# Nanobody mutations against cyclic pyranopterin monophosphate synthase

The target was cyclic pyranopterin monophosphate synthase from Alteromonadales.

Target sequence: MATFSHLNAGGEANMVDVSDKAVTVREATAQGYLYTSPEVIDQISNATIAKGDVFAVARIAGIQGAKRCADLIPLCHPLALSKVDVNFAIEPENNRIKTTCFCKLNGKTGVEMEALTGVNVALLTLFDMCKAIDPGMRLEGIQVLDKKGGKTGHWKSDNESTSSHTNDKKTLGE

Starting nanobody, numbered sequentially rather than by an antibody scheme: QVQLVESGGGLVQPGRSLRLSCAASGYDLRYYETAWYRQAPGKQRELVASILTEYYTNYADSVKGRFTISRDNGKNTVYLQMNSLKPEDTAVYYCNVGDGGYWGQGTQVTVSS

Structure prediction before any mutation:
């Protein structure tokens, strides 16, 4: 029977004891969106052609955020991540930018919180970069897509297409 | 209007393999989700495979285990490796970039004995 994490038998906040867990490969991917205007999308798209990696600041911010997850989310274990990979996908038809964060380590606990934190910090950084053009942008659709390892084995989001792949369920030419 | 060029289609016998390529110019594929769609005669176009990141791909049930999508950022090209081809894989295959934003012209794949 599943119960709330980080509460002990007395219902008090508790950092889970992982002393007896096996060290295994743990991976997770999270995603989220910056919903924006056609103007921001156009400027970012043109900049990727003209200037290369316009997402560099947000990528580094997301990596740093993932690494600092335990500093922000109090009951998460501090983890030495082996890999953090932050990526961006421009979706011009939907006026949004998809952000993903992949995290990996050999360890005793999952890394989905690190992946979620990485996405959030990257999205905040994108917002900061673009806010002069569009102060009404929204950060939405933040979720875990995929996690592997530990007790849960391999878990994958069933709802991956609702926010990001609405047209992959449709026939072409409609 | 922007250049997506599919190649690698052709006529092959069942059980054989093909590798489709979609070369992009004017776009850096690192910053877009990329997908392959196909449209068989008399049918609606359907998603075959998509790649969001090197760690996250998606496949239609009918092609799982037989097809592999990949991307080479150095060549700005996305690929579809199609193994164990069947007659029902016969279709025009289209490259899509940006989750519906940009489409190639298509390449014909015909699987026939």
């Amino acid at each position: 029977m599943a119960t709330f994490s980080h509460l002990n038998a007395g219902g008090e906040a508790n950092m889970v004891d992982v002393s007896d867990k096996a060290v295994t490969v743990r991976e997770a991917t999270a995603q989220g969106y910056l919903y924006t205007s056609p103007e921001v999308i156009d400027q970012i798209s043109n900049a990727t052609i003209a200037k290369g990696d316009v997402f560099a600041v947000a990528r580094i911010a997301g990596i740093q955020g993932a690494k600092r997850c335990a500093d922000l989310i109090p009951l998460c274990h501090p983890l030495a991540l082996s890999k953090v990979d932050v990526n961006f996908a421009i979706e011009p038809e939907n006026n949004r930018i998809k952000t993903t964060c992949f995290c990996k380590l050999n360890g005793k606990t999952g890394v989905e919180m690190e992946a979620l934190t990485g996405v959030n910090v990257a999205l905040l950084t994108l917002f900061d970069m673009c806010k002069a053009i569009d102060p009404g942008m929204r950060l939405e659709g933040i979720q875990v897509l995929d996690k592997k390892g530990g007790k849960t084995g391999h878990w994958k989001s069933d709802n991956e297409s609702t926010s990001s792949h609405t047209n992959d369920k449709k026939t072409l030419g409609e | 209007q922007v250049q997506l060029v599919e190649s690698g289609g052709g006529l092959v016998q069942p059980g054989r393999s093909l590798r489709l390529s979609c070369a992009a110019s004017g776009y850096d594929l690192r910053y877009y989700e990329t997908a392959w769609y196909r449209q068989a005669p008399g049918k609606q176009r359907e998603l075959v495979a998509s790649i969001l990141t090197e760690y996250y791909t998606n496949y239609a049930d009918s092609v799982k285990g037989r097809f592999t999508i990949s991307r080479d950022n150095g060549k700005n090209t996305v690929y579809l490796q199609m193994n164990s081809l069947k007659p029902e894989d016969t279709a025009v295959y289209y490259c899509n970039v940006g989750d519906g934003g940009y489409w190639g012209q298509g390449t014909q794949v015909t699987v026939s004995s």

Nothing was tested at the bench; all structures and effects on binding are a model's predictions.

## E33→Q

With E33→Q in CDR1, predicted binding was about the same, and the starting design remained the reference. E33 had formed a salt bridge with target K98 and contacted target H165, but lay near the like-charged target E91. Q33 only hydrogen-bonded to K98. Relief from repulsion may have offset the lost contacts.

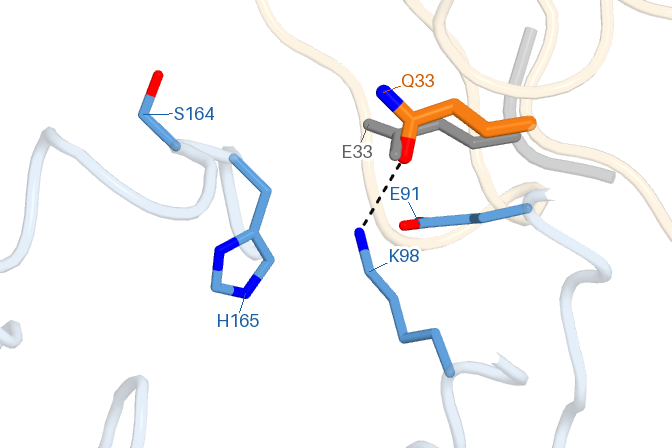
E33→Q beside target E91, K98 and H165, with the old side chain gray, the new one orange and target residues blue. Dashes in these pictures mark polar contacts in a single prediction; only those that persist from model to model count as bonds in the text.

## Y32→L

The CDR1 mutant Y32→L was a far poorer predicted binder. Y32 had rested against target I90, whereas the mutant could not be placed reliably. Leucine is also hydrophobic, so the site may need the reach or flat face of the ring.

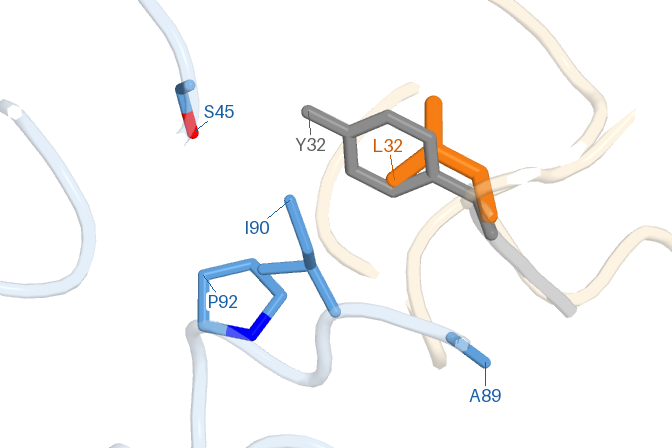
Y32→L with target S45, A89, I90 and P92.

## L52→H

L52→H, in CDR2, gave a much poorer predicted binder. The leucine had packed against K98 and T100 on a target strand. The mutant had no dependable pose, but a rigid, polar ring plausibly fitted the aliphatic parts of those side chains less well.

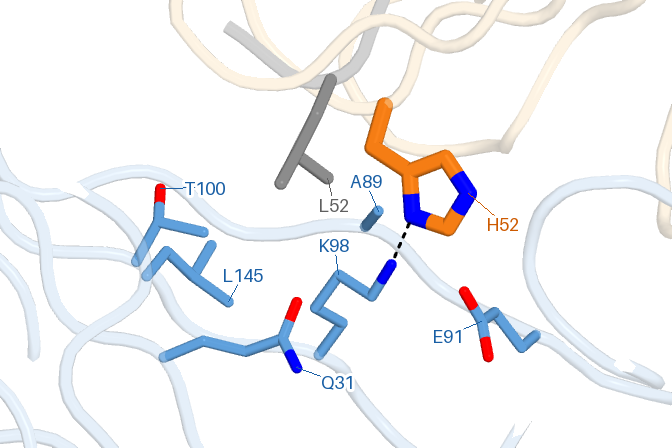
L52→H among target residues including E91, K98 and T100.

## Y27→S

Y27→S in CDR1 made a better predicted binder, which became the reference. Y27 had no consistent target contact, and S27 only grazed target I49, too little to explain the gain. The pose shifted, so removing the bulky ring may have let the loop settle differently.

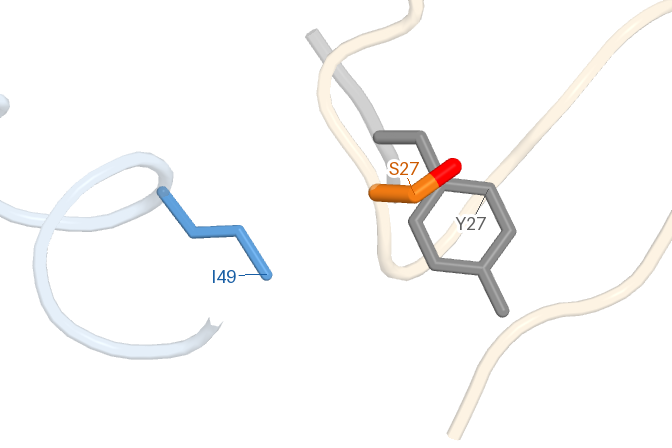
Y27→S near target I49.

## N96→L

Adding N96→L at the base of CDR3 produced a better predicted binder, and the mutation was carried forward with S27. N96 had made no lasting contact, while L96 packed against target H165. The pose moved again: binder E33 gained hydrogen bonds to target S164 and H165 and packing against H165, while binder Y102 left target P92. A nonpolar surface for the histidine ring may have helped seat this target loop.

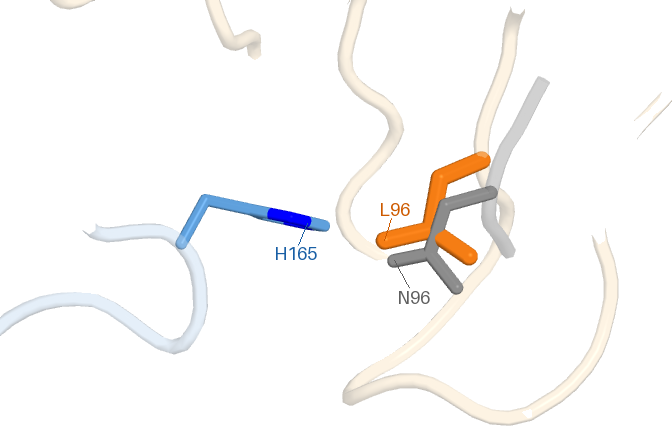
N96→L next to target H165.

## E33→D

The E33→D mutant was a far poorer predicted binder than the new reference. E33 had linked target K98 to the target loop at S163, S164 and H165. No trustworthy pose emerged with aspartate, which has the same charge but is one methylene shorter, perhaps too short to span those partners.

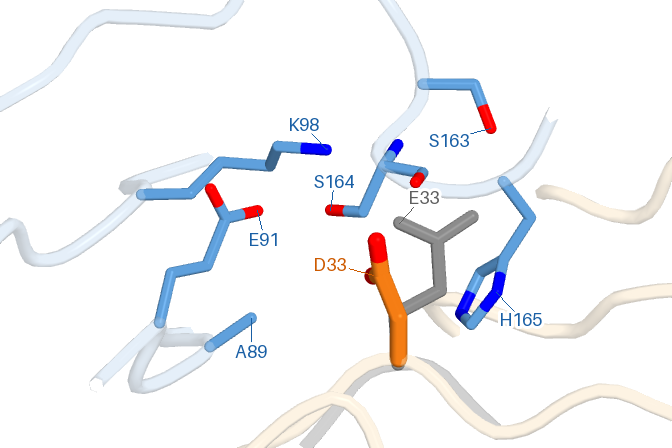
E33→D laid onto the earlier design's pose, with target E91, K98 and S163 to H165.

## E33→R

E33→R also yielded a much poorer predicted binder. No reliable pose was found. Arginine would replace the salt bridge to target K98 with like charges and could crowd the target loop, costs that apparently outweighed any attraction to target E91.

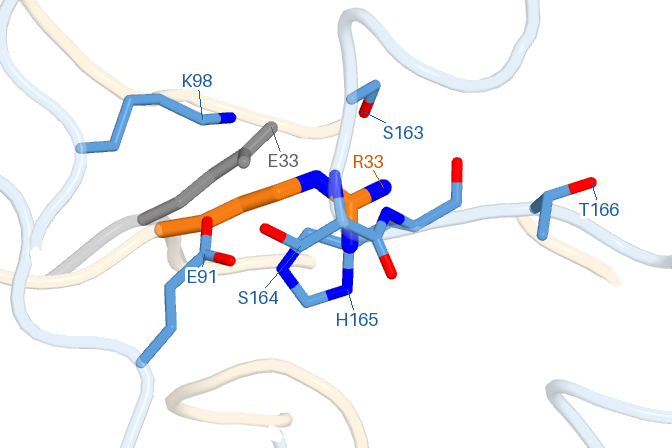
E33→R superimposed on the earlier design's pose, with target E91, K98 and S163 to T166.

## G100→N

G100→N in CDR3 was neither a better nor a poorer predicted binder and was not kept. The glycine had only brushed target E93. Asparagine packed against it, and binder Y55 picked up target K83, but the added contact brought no evident benefit.

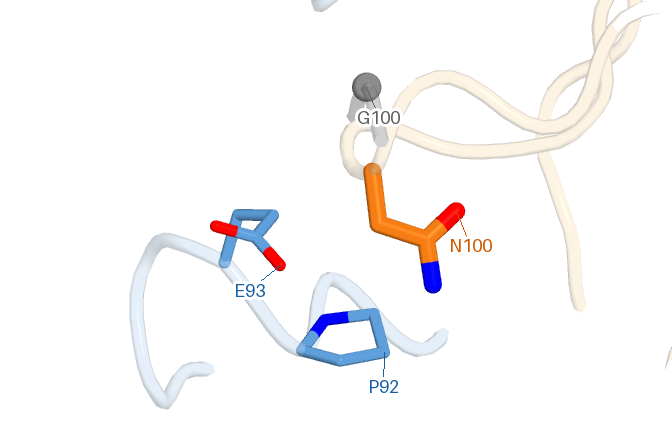
G100→N beside target P92 and E93.

## D99→S

The CDR3 mutation D99→S led to a poorer predicted binder. D99 had packed against target E91 and E93 and hydrogen-bonded to the target backbone at E93 and N94, as well as to the N94 side chain. S99 made only a hydrogen bond to E93, and binder Y31 lost its packing with target T48. The carboxylate's network seemed worth more than escaping the negative charge of E91.

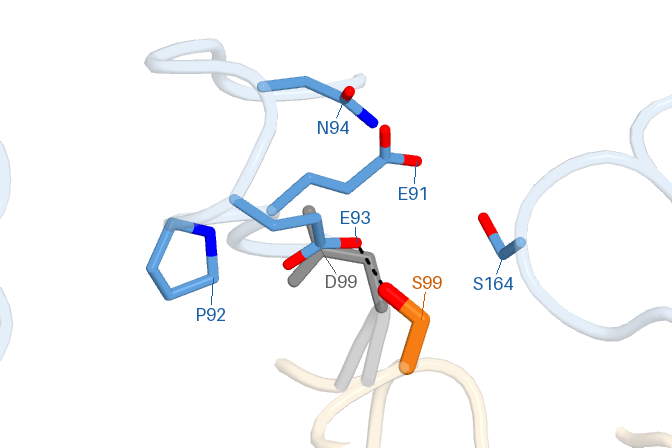
D99→S with target E91 to N94 and S164.

## Y55→R

A better predicted binder came from Y55→R in CDR2, which joined S27 and L96 in the reference. Y55 had lain against target D85 and F102. R55 preserved the F102 packing and formed a salt bridge with D85, and the like-charged binder E54 no longer sat close to that aspartate. Better charge pairing probably outweighed the losses elsewhere: binder L52's contact with target T100 and binder E33's backbone hydrogen bond to target H165.

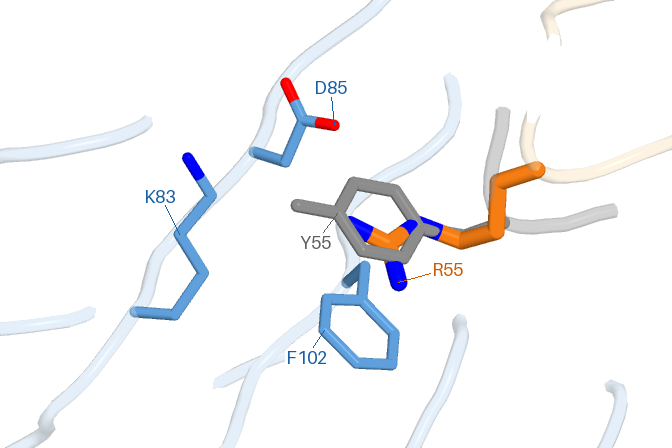
Y55→R facing target K83, D85 and F102.

## T57→I

The CDR2 mutant T57→I was about as good a predicted binder as the reference, which stayed unchanged. Neither threonine nor isoleucine touched the target consistently, so the added hydrophobic surface apparently had no partner.

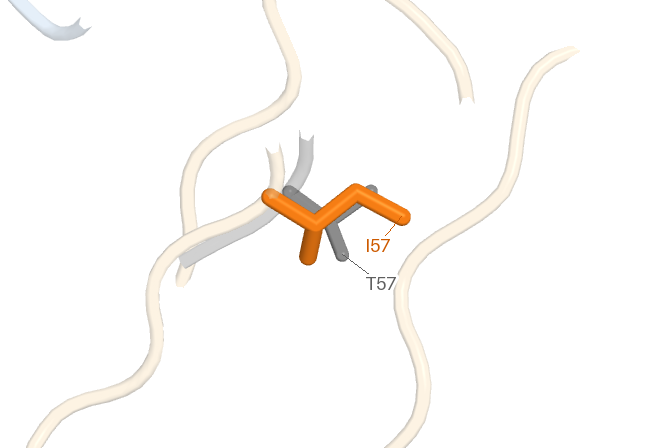
T57→I, with no target residue close enough to draw.

## R30→L

R30→L in CDR1 left the nanobody a far poorer predicted binder. R30 had made only glancing contact with target F88, and the mutant's placement was uncertain. The contacts did not explain so large a loss, though an effect on loop shape was possible.

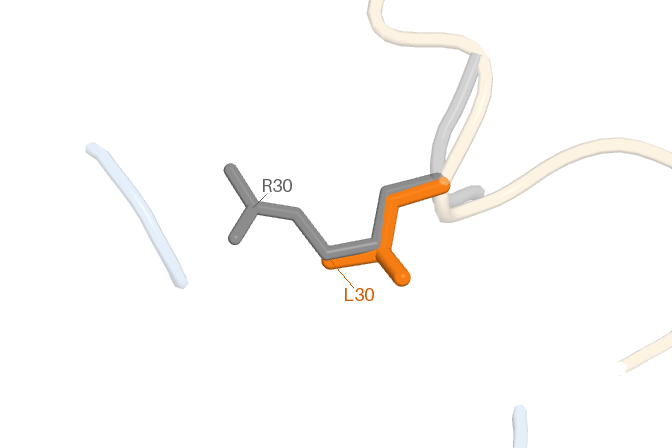
R30→L laid onto the earlier design's pose, with no target residue near enough to show.

## D99→V

With D99→V, the nanobody was a poorer predicted binder. Valine packed against target E91 and S164 but could not reproduce the aspartate's hydrogen bonds to target E93 and N94. Binder G98 lost its backbone hydrogen bond to target H165, although binder E33 regained its own and binder R45 reached target L172. As with serine, the missing polar network was the likely cost.

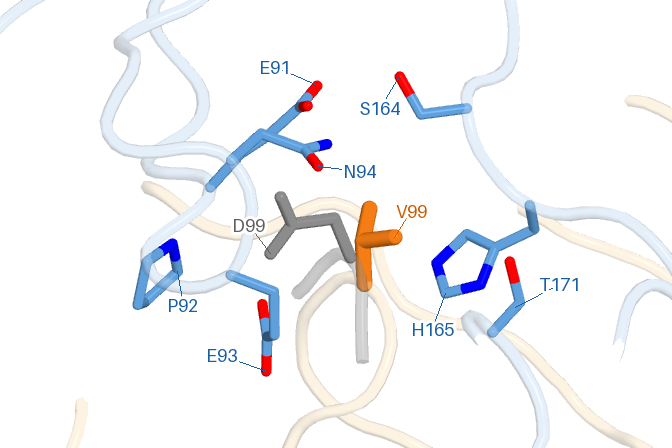
D99→V among target residues including E91 to N94, S164 and H165.

## E33→D with R55 present

Repeated on the reference carrying R55, E33→D again gave a much poorer predicted binder. This time there was a pose to inspect. D33 retained the salt bridge to target K98 and the packing against target H165, and it hydrogen-bonded to target S164. However, it lost the glutamate's contacts with target S163 and the S164 backbone. Farther away, binder R55 lost its salt bridge to target D85, and binder D99 left target P92. The shorter side chain may have held K98 only at the expense of the wider fit.

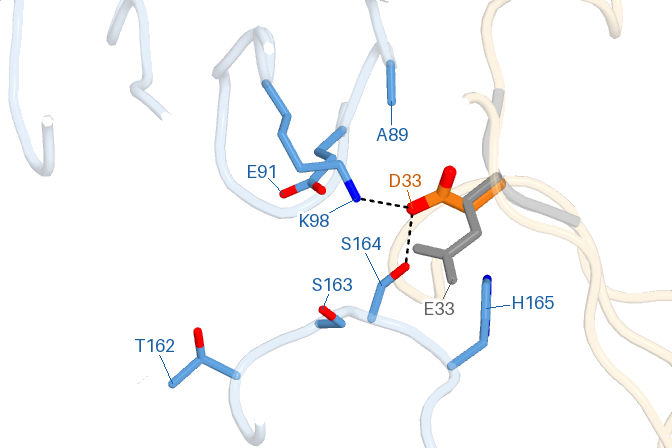
E33→D with target E91, K98 and T162 to H165.

## E33→R with R55 present

On the same reference, the E33→R mutant was a far poorer predicted binder. Glutamate had joined target K98 to the target loop at S163 to H165, while arginine again gave no credible pose. Its bulk and reversed charge could both have contributed.

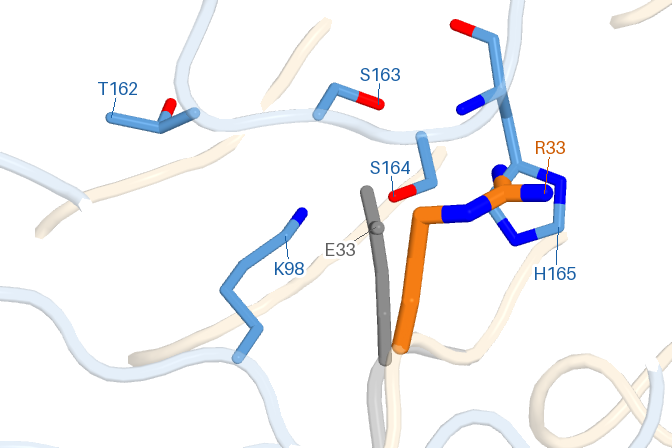
E33→R overlaid on the earlier design's pose, with target K98 and T162 to H165.

## G101→E

G101→E in CDR3 resulted in a much poorer predicted binder. G101 had just skimmed target E93, and the mutant could not be positioned with confidence. Glutamate may have been repelled by E93, or the loop may have needed glycine's small size and flexibility.

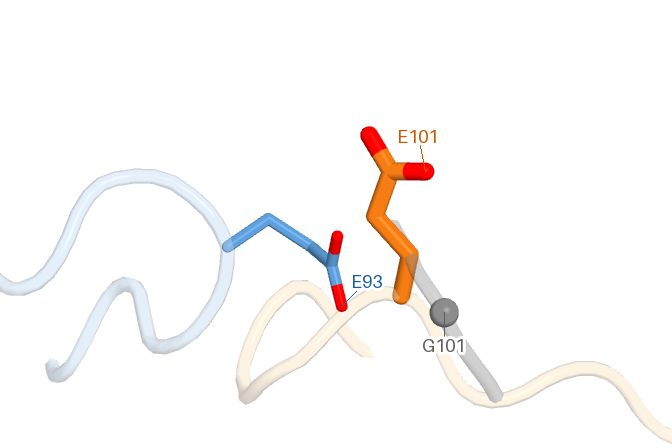
G101→E laid onto the earlier design's pose, near target E93.

## Y27→S/Y55→R/N96→L

The best design overall carried Y27→S/Y55→R/N96→L. It was a far better predicted binder than the starting nanobody, and its interface was modelled with confidence.

Final sequence: QVQLVESGGGLVQPGRSLRLSCAASGSDLRYYETAWYRQAPGKQRELVASILTERYTNYADSVKGRFTISRDNGKNTVYLQMNSLKPEDTAVYYCLVGDGGYWGQGTQVTVSS

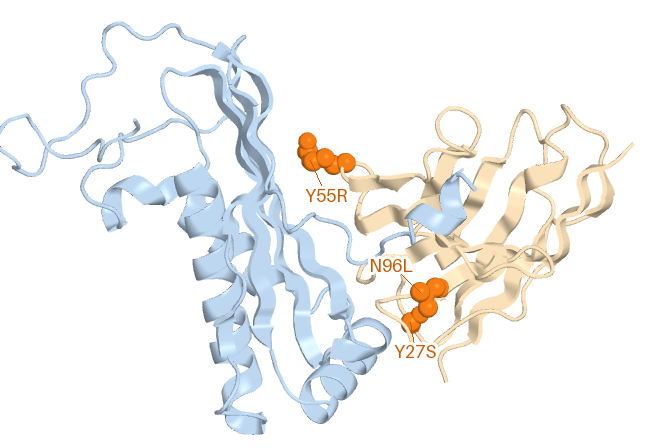
The whole final complex, with the target pale blue, the binder pale orange and the side chains of Y27→S/Y55→R/N96→L as orange spheres.

## What the predictions favored

Around target I90, the predictions favored aromatic residues in CDR1. Binder Y31, which was never mutated, packed against target T48, D53, F55 and I90 and paired with the I90 backbone. Binder Y32 covered target I90 and P92 and hydrogen-bonded to target S45. Along the target's strands, the preferences were for leucine at binder position 52, against K98, and arginine at 55, pairing with D85 while resting on F102.

The target loop from T162 to N167 was held by all the CDRs and by framework Y37 and L47, with nonpolar binder L96 favored against H165. Binder position 33 appeared to need glutamate's length more than its charge, since aspartate fared badly and glutamine was tolerated, though glutamine was tried only in the starting design. At binder position 99, aspartate was preferred despite its acidic neighbors, probably for its hydrogen bonds to target E93 and N94.

The predictions argued against leucine at binder position 32, aspartate or arginine at 33, histidine at 52, and serine or valine at 99. Sparse contact did not make a position safe to change: R30→L and G101→E both gave far poorer predicted binders. At these margins, the predictions favored keeping R30 and G101 and placing a small serine at 27.